A tryptophan near the end of a largely hydrophobic helix was the most distinctive residue of this site on an AtpZ/AtpI family protein from Shewanella. The starting design, a 92-residue minibinder, laid two helices along that stretch. All structures and binding outcomes here were computed predictions, and none was measured.

Target sequence: MSANEQVELAAVKRSMVMTQVVGLPGTIMIGFGIYGLWGYGRELHSFLADPINCYGLLAVGGLIALWESIKIIKLAKRRKQLEDQLAK

Starting binder: SPAERAFLRLAKRLYDIAVFVLELLERLRERLEEELEASGGTDPALAWKIRAIELLIAYFRYRIEEYEEVIEELEEEVEEEEEEEEEEEEED

Co-folded model of the target and the binder:
Amino acid sequence: MSANEQVELAAVKRSMVMTQVVGLPGTIMIGFGIYGLWGYGRELHSFLADPINCYGLLAVGGLIALWESIKIIKLAKRRKQLEDQLAK
Amino acid sequence: SPAERAFLRLAKRLYDIAVFVLELLERLRERLEEELEASGGTDPALAWKIRAIELLIAYFRYRIEEYEEVIEELEEEVEEEEEEEEEEEEED
């Protein structure tokens, strides 16, 4: 087993954790945006009663979610490569 | 480490908010289904919204389950570092 590969695997796993934490606000924003547009957002908060604010949440949340998805896919592929190398 | 503990608290706060939003989305789905039934069950715009909400609910459930594992990993890292710091401080 290579010490460099184990160090890289740990770094990849840490990066995935960090990416998932940073990306969850994007997921939350998408949920609030949809609730505000299609539900009773004014019952929850006046910010969600304004459709422009809900569209803003969807746009920013969507960009964050897209960035997270792309980064997680790349990291997951690298993690699998390293795990396969270490298993052999 | 105070930074890792603060990060753990942030992650737990975000988890709670995500669960709250999931509950809001499930209530929204129920309301839209009631509206569809009241409209005679044939309004395609409502049917499409309900389908979209169901997919979003599934996405939230997946993210919440995934995030529970992230929180467990962060808790283990914080506990390990606190144990190492206590051992280093005891040398004096």

Each variant made substitutions in the binder and was compared with the parent sequence, the best design up to that point.

## Variant 1: R31E, W48F

Think of R31E with W48F as neutral for predicted binding. On the binder's first helix, Glu31 lay against target Tyr40 as arginine had. On the second, Phe48 only grazed target Trp38, which the larger tryptophan had rested against. That contact seemed dispensable, and the parent sequence stayed.

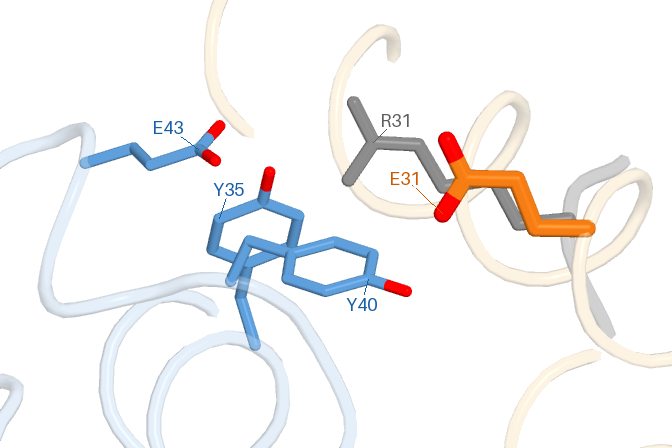
R31E near target Tyr35, Tyr40 and Glu43, with the old side chain gray, the new one orange and target residues blue. Here and below, any dashes link polar atoms that lie close in one sampled model; some don't hold up in repeat predictions, and the text doesn't count them.

## Variant 2: V21L, L24K, R63D, V70F

These substitutions likely made a far looser binder in the model and were dropped. Leu21 added target Ile28 and Phe70 shifted from target Gln20 to Val17 and Val21, but Lys24 lost target Phe32. Asp63 gave up arginine's salt bridge to target Glu68, plausibly a costly charge reversal, and binder Tyr59 lost its hydrogen bond to target Thr27.

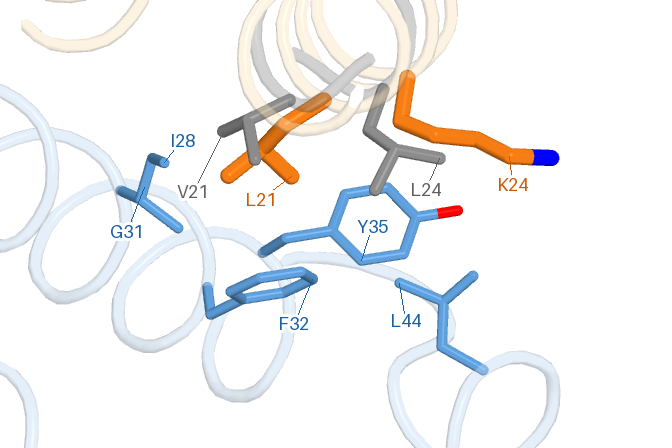
V21L and L24K near target Ile28, Gly31, Phe32 and Tyr35.

## Variant 3: L14A, Y15W, F60T, E77Q

This variant was predicted to reduce affinity and was set aside. Ala14 fell short of leucine's fit against target Pro25 and Ile28, Thr60 lost target Gly31, and binder Tyr59 and Arg63 stopped hydrogen bonding to target Thr27. Positions 15 and 77 were marginal throughout, so shrinking two central hydrophobic side chains seemed the likelier cause.

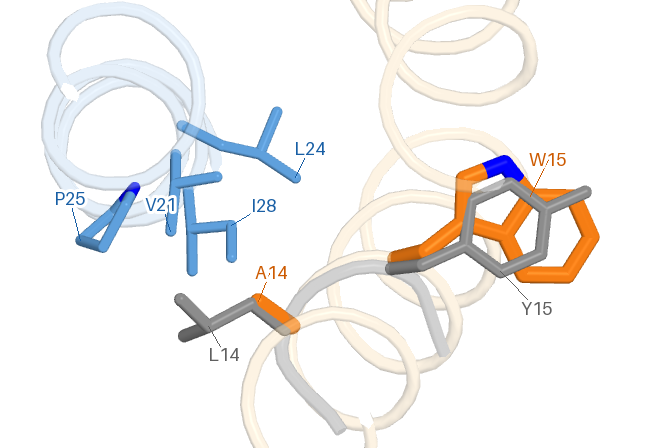
L14A and Y15W near target Leu24, Pro25 and Ile28.

## Variant 4: F7E, W48L, Y59E, L74V

For this variant, computed affinity declined, and the parent sequence stood. All four positions disengaged from the target: 7 from Met18 and Val21, 48 from Trp38, 59 from Thr27 and 74 from Val17. Smaller or charged side chains probably covered this surface poorly, though no single loss could be blamed.

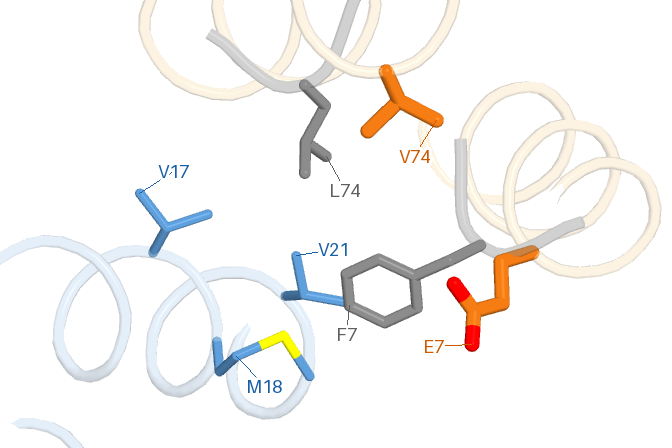
F7E and L74V near target Val17, Met18 and Val21.

## Variant 5: F7H, E66D, V70T, L74Q

With these substitutions, predicted binding worsened, and none was kept. Asp66 retained a hydrogen bond to target Gln20, and Thr70 added one. However, His7 left target Met18 and Val21, while Gln74 only brushed target Val17. The extra polar bond apparently could not repay the lost hydrophobic cover.

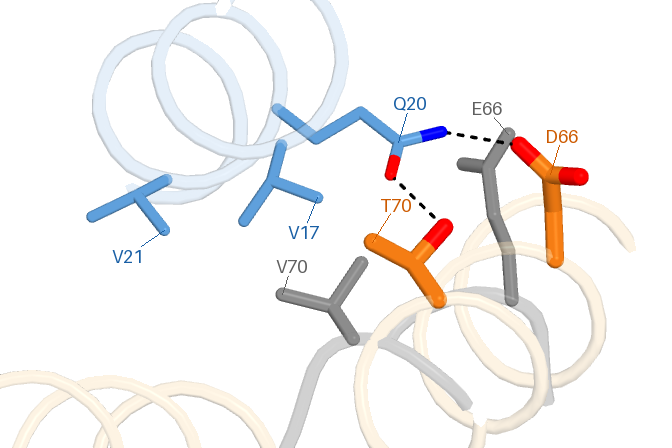
V70T and E66D near target Val17, Gln20 and Val21.

## Variant 6: I53V, L56V

I53V with L56V may have left the binder equally potent, by prediction, so the parent sequence remained. Val53 still reached target Trp38, while Val56 largely withdrew from target Ile34. Binder Leu25 picked up Ile34, which perhaps compensated.

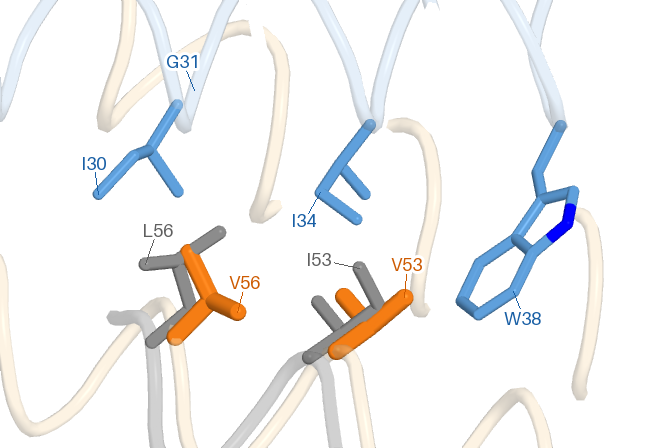
I53V and L56V near target Ile30, Gly31, Ile34 and Trp38.

## Variant 7: L25N, E66Q, E77A, E84A

Think of this set as a predicted upgrade, and it became the parent sequence. Leucine at binder position 25 had hardly reached target Gly31, but Asn25 hydrogen bonded to its backbone, which glycine's lack of a side chain leaves accessible. Gln66 lost the bond to target Gln20, and neither alanine engaged the target. The backbone bond was an appealing explanation, but it was not isolated.

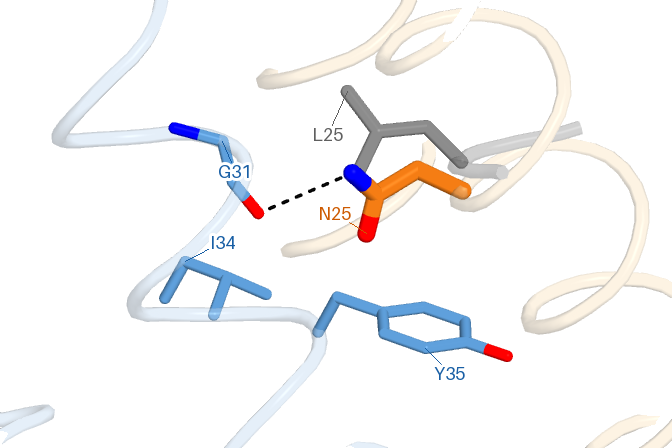
L25N near target Gly31, Ile34 and Tyr35.

## Variant 8: V70N

V70N likely made the modelled binder neither tighter nor looser, and it was not adopted here. Valine had leaned on target Gln20, whereas asparagine hydrogen bonded to it and touched target Val17. Binder Arg63 also bonded to the Gln20 backbone. The cost of stripping water from polar groups may have offset these gains.

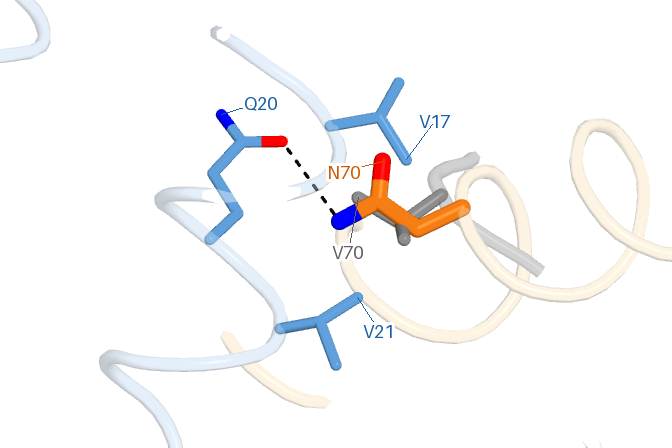
V70N near target Val17, Gln20 and Val21.

## Variant 9: R31Q

R31Q was predicted to be affinity-neutral, leaving the parent sequence in place. Binder Arg31 had been hydrogen bonding to target Tyr40, and glutamine lost that bond while staying against the residue. As with the earlier glutamate, this loop contact seemed not to need a positive charge.

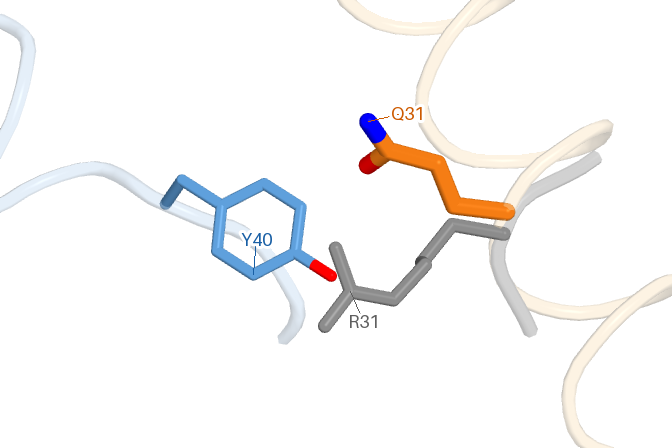
R31Q beside target Tyr40.

## Variant 10: F7E, N25L, A52W, E73I

For this variant, modelled affinity fell, and it was discarded. Glu7 formed a salt bridge with target Arg14 but lost target Val21, and Leu25 gave up the bond to target Gly31. Trp52 and Ile73 kept their predecessors' partners, target Trp38 and Val17. The new salt bridge apparently did not cover the losses.

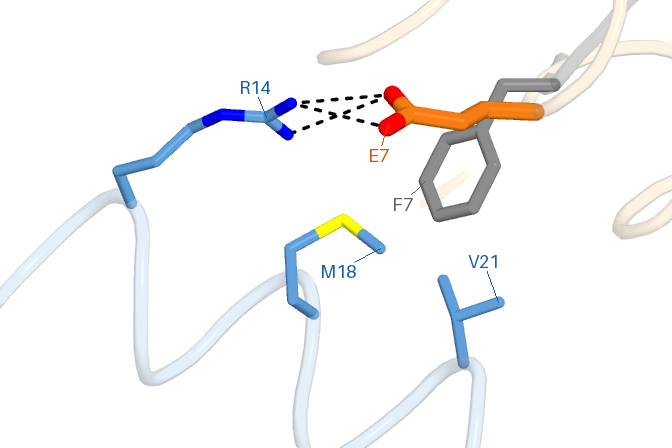
F7E near target Arg14, Met18 and Val21.

## Variant 11: E73H, L74R

With E73H and L74R, predicted binding worsened, so the parent sequence stayed. Both positions, toward the end of the binder's second helix, lost target Val17, and binder Val70 slipped off target Gln20. A charged arginine was probably a poor substitute for leucine beside a valine.

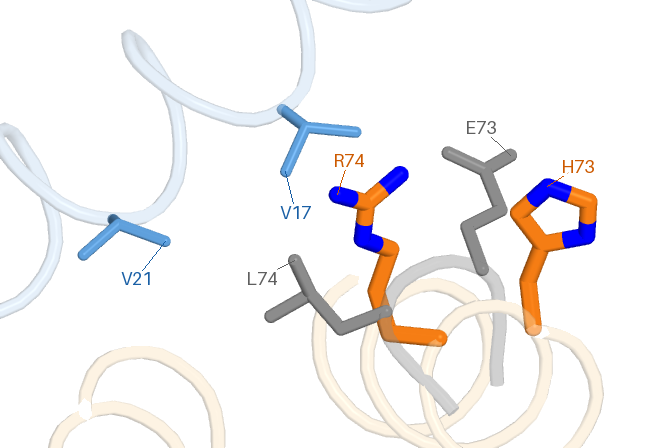
L74R and E73H near target Val17 and Val21.

## Variant 12: F7W, L28Q, V70E, L74F

These substitutions may have rendered the binder far less potent, according to the prediction, and were rejected. Gln28 traded target Trp38 and Gly39 for Tyr40, while the other three kept their old partners. Salt bridges appeared at the edges, but binder Tyr59 and Arg63 lost their hydrogen bonds to target Thr27, suggesting a disturbed central fit.

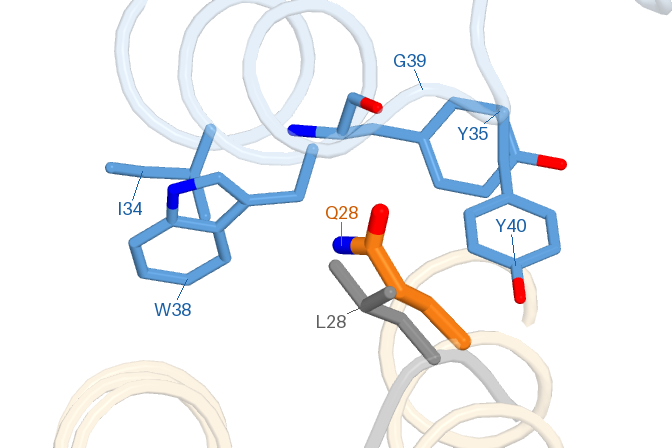
L28Q near target Tyr35, Trp38, Gly39 and Tyr40.

## Variant 13: D16E

Think of D16E as neutral for computed binding, and it was not retained. Neither acid at this first-helix position engaged the target, so lengthening the side chain while keeping its charge presumably changed little.

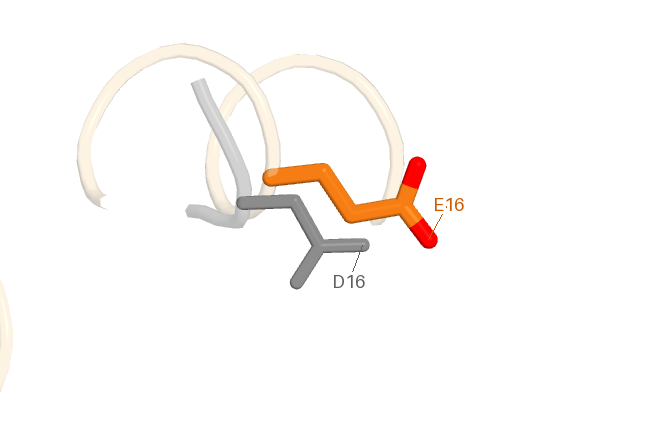
D16E, with no target residue close enough to be drawn.

## Variant 14: K49W, L74M

K49W with L74M likely loosened the modelled complex, and the parent sequence stood. Trp49 still met target Trp38, and Met74 still met target Val17. Binder Trp48 and Ala52 lost Trp38, however, as binder Leu32 gained it. The bulky ring may have rearranged that corner, though methionine could also have contributed.

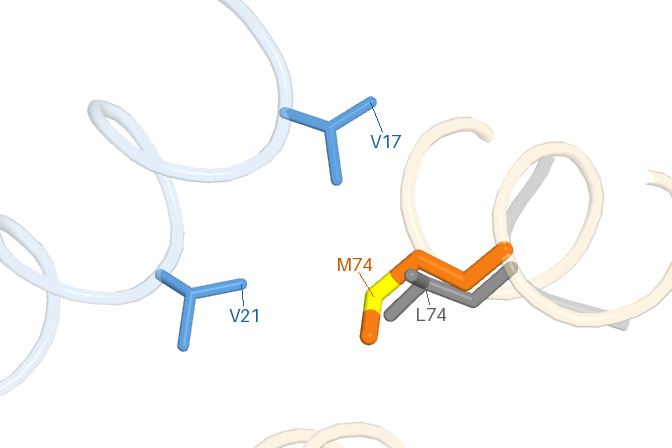
L74M near target Val17 and Val21.

## Variant 15: L28I, Y67H

This pair was predicted to leave affinity about unchanged and was not carried forward. Ile28 lost target Gly39 but kept Tyr35 and Trp38, and His67 preserved tyrosine's contacts with target Val21 and Leu24. Similar shapes seemed to do similar work.

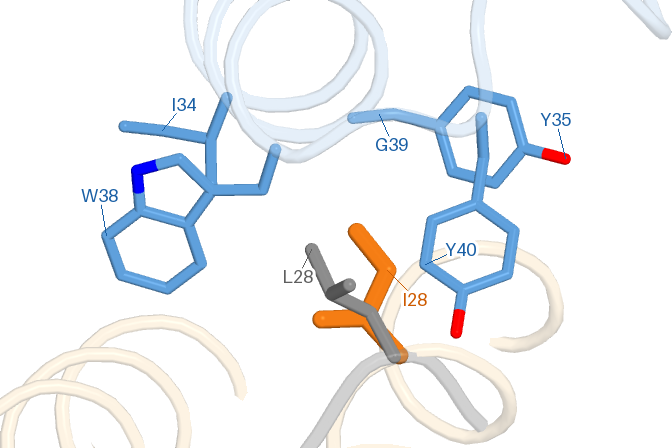
L28I near target Tyr35, Trp38 and Gly39.

## Variant 16: L74F

For L74F, predicted affinity declined, so leucine stayed. Phenylalanine still touched target Val17, and the small shifts elsewhere did not clearly explain the result. Since valine, glutamine, arginine and methionine had also appeared here in unfavorable combinations, the position probably wanted leucine's particular size and shape.

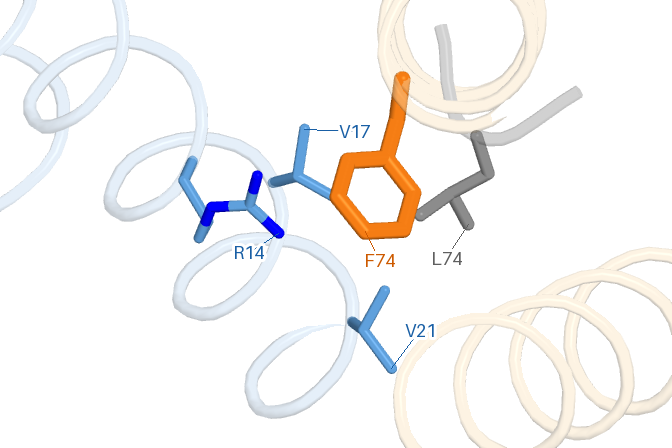
L74F near target Arg14, Val17 and Val21.

## Variant 17: Y67Q

With Y67Q, predicted binding improved, giving a new parent sequence. Glutamine kept target Leu24 but released target Val21. Binder Leu14 gained both residues, and binder Phe60 reached target Ile28. Removing the ring may have let the helices settle closer, something the earlier histidine, also a ring, perhaps could not allow.

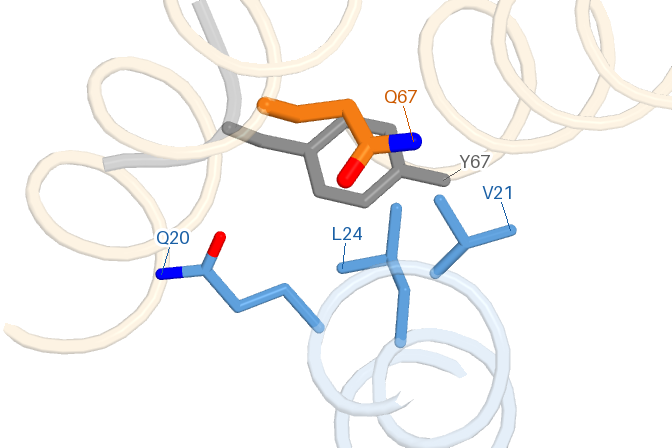
Y67Q near target Gln20, Val21 and Leu24.

## Variant 18: F7Y, F20Y, N25W, I53L

By prediction, this set may have made the binder far less potent, and it was dropped. Tyr7 kept its partners, and Trp25 still bonded to target Gly31 while adding Tyr35. However, Tyr20 lost target Leu44, Leu53 scarcely reached target Trp38, and binder Tyr59 lost its bond to target Thr27. Extra bulk beside the glycine may have wedged the helices apart.

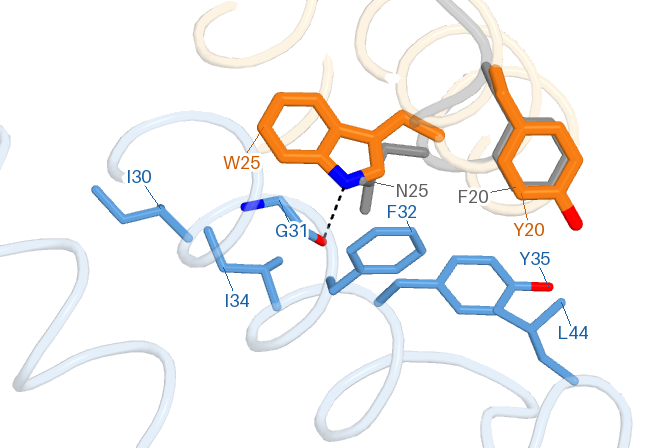
N25W and F20Y near target Gly31, Phe32, Tyr35 and Leu44.

## Variant 19: I53V, V70N

Think of I53V with V70N as an upgrade to predicted binding, and both were kept. Val53 stayed against target Trp38, Asn70 again bonded to target Gln20 and touched Val17, and binder Phe7 gained target Val22. Each substitution had appeared in a neutral variant, so the benefit may have depended on their pairing or on the newly present binder Gln67.

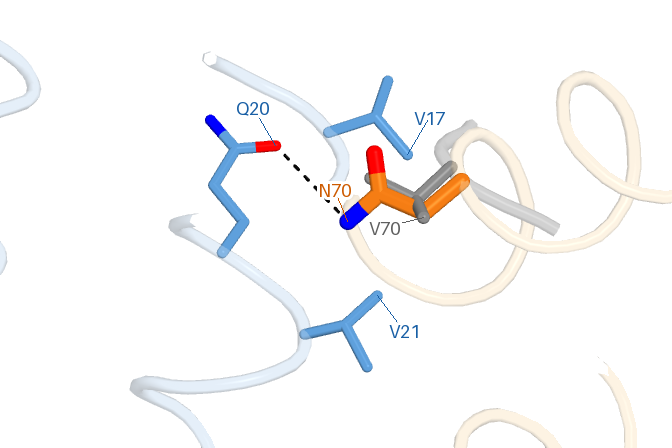
V70N near target Val17, Gln20 and Val21.

## The resulting design

Variant 19 was the best overall, carrying L25N, I53V, E66Q, Y67Q, V70N, E77A and E84A. It was predicted to bind far better than the start, with a confidently modelled interface.

Final binder: SPAERAFLRLAKRLYDIAVFVLELNERLRERLEEELEASGGTDPALAWKIRAVELLIAYFRYRIEQQEENIEELEEAVEEEEEAEEEEEEED

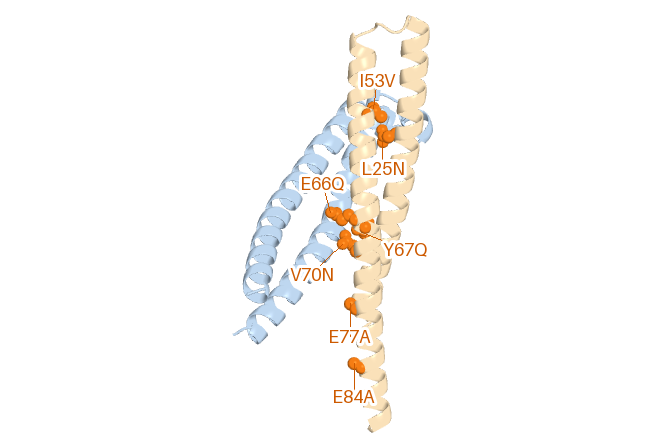
The whole final complex, with the target pale blue, the binder pale orange and side chains that differ from the start as orange spheres.

## What the predictions favored

The predictions favored hydrophobic cover along the target helix. Binder Phe7 covered target Met18, Val21 and Val22, binder Leu14 and Phe60 met target Ile28, and binder Phe20, Val21 and Leu24 met target Phe32. Binder Leu74 was preferred at target Val17. Around target Trp38, aliphatic side chains sufficed: leucine or isoleucine at binder position 28, and valine or isoleucine at 53.

Polar groups were favored where they had specific partners. Binder Tyr59 and Arg63 hydrogen bonded to target Thr27, and Arg63 also paired with target Glu68. Asparagines at binder positions 25 and 70 suited the target's Gly31 backbone and Gln20, although both were adopted in combinations. Glutamine in place of binder Tyr67 was the only gain traced to one substitution, while binder positions 16 and 31 tolerated change.

The predictions disfavored phenylalanine at binder position 74. With less certainty, because the substitutions came in groups, they also disfavored replacing Phe7, shrinking Leu14 and Phe60, putting charge at 24 or 74, reversing it at 63, and placing tryptophan at 25, 49 or 52. Every large predicted drop involved losing the bond from binder Tyr59 to target Thr27, so designs that preserved it looked the safer choice.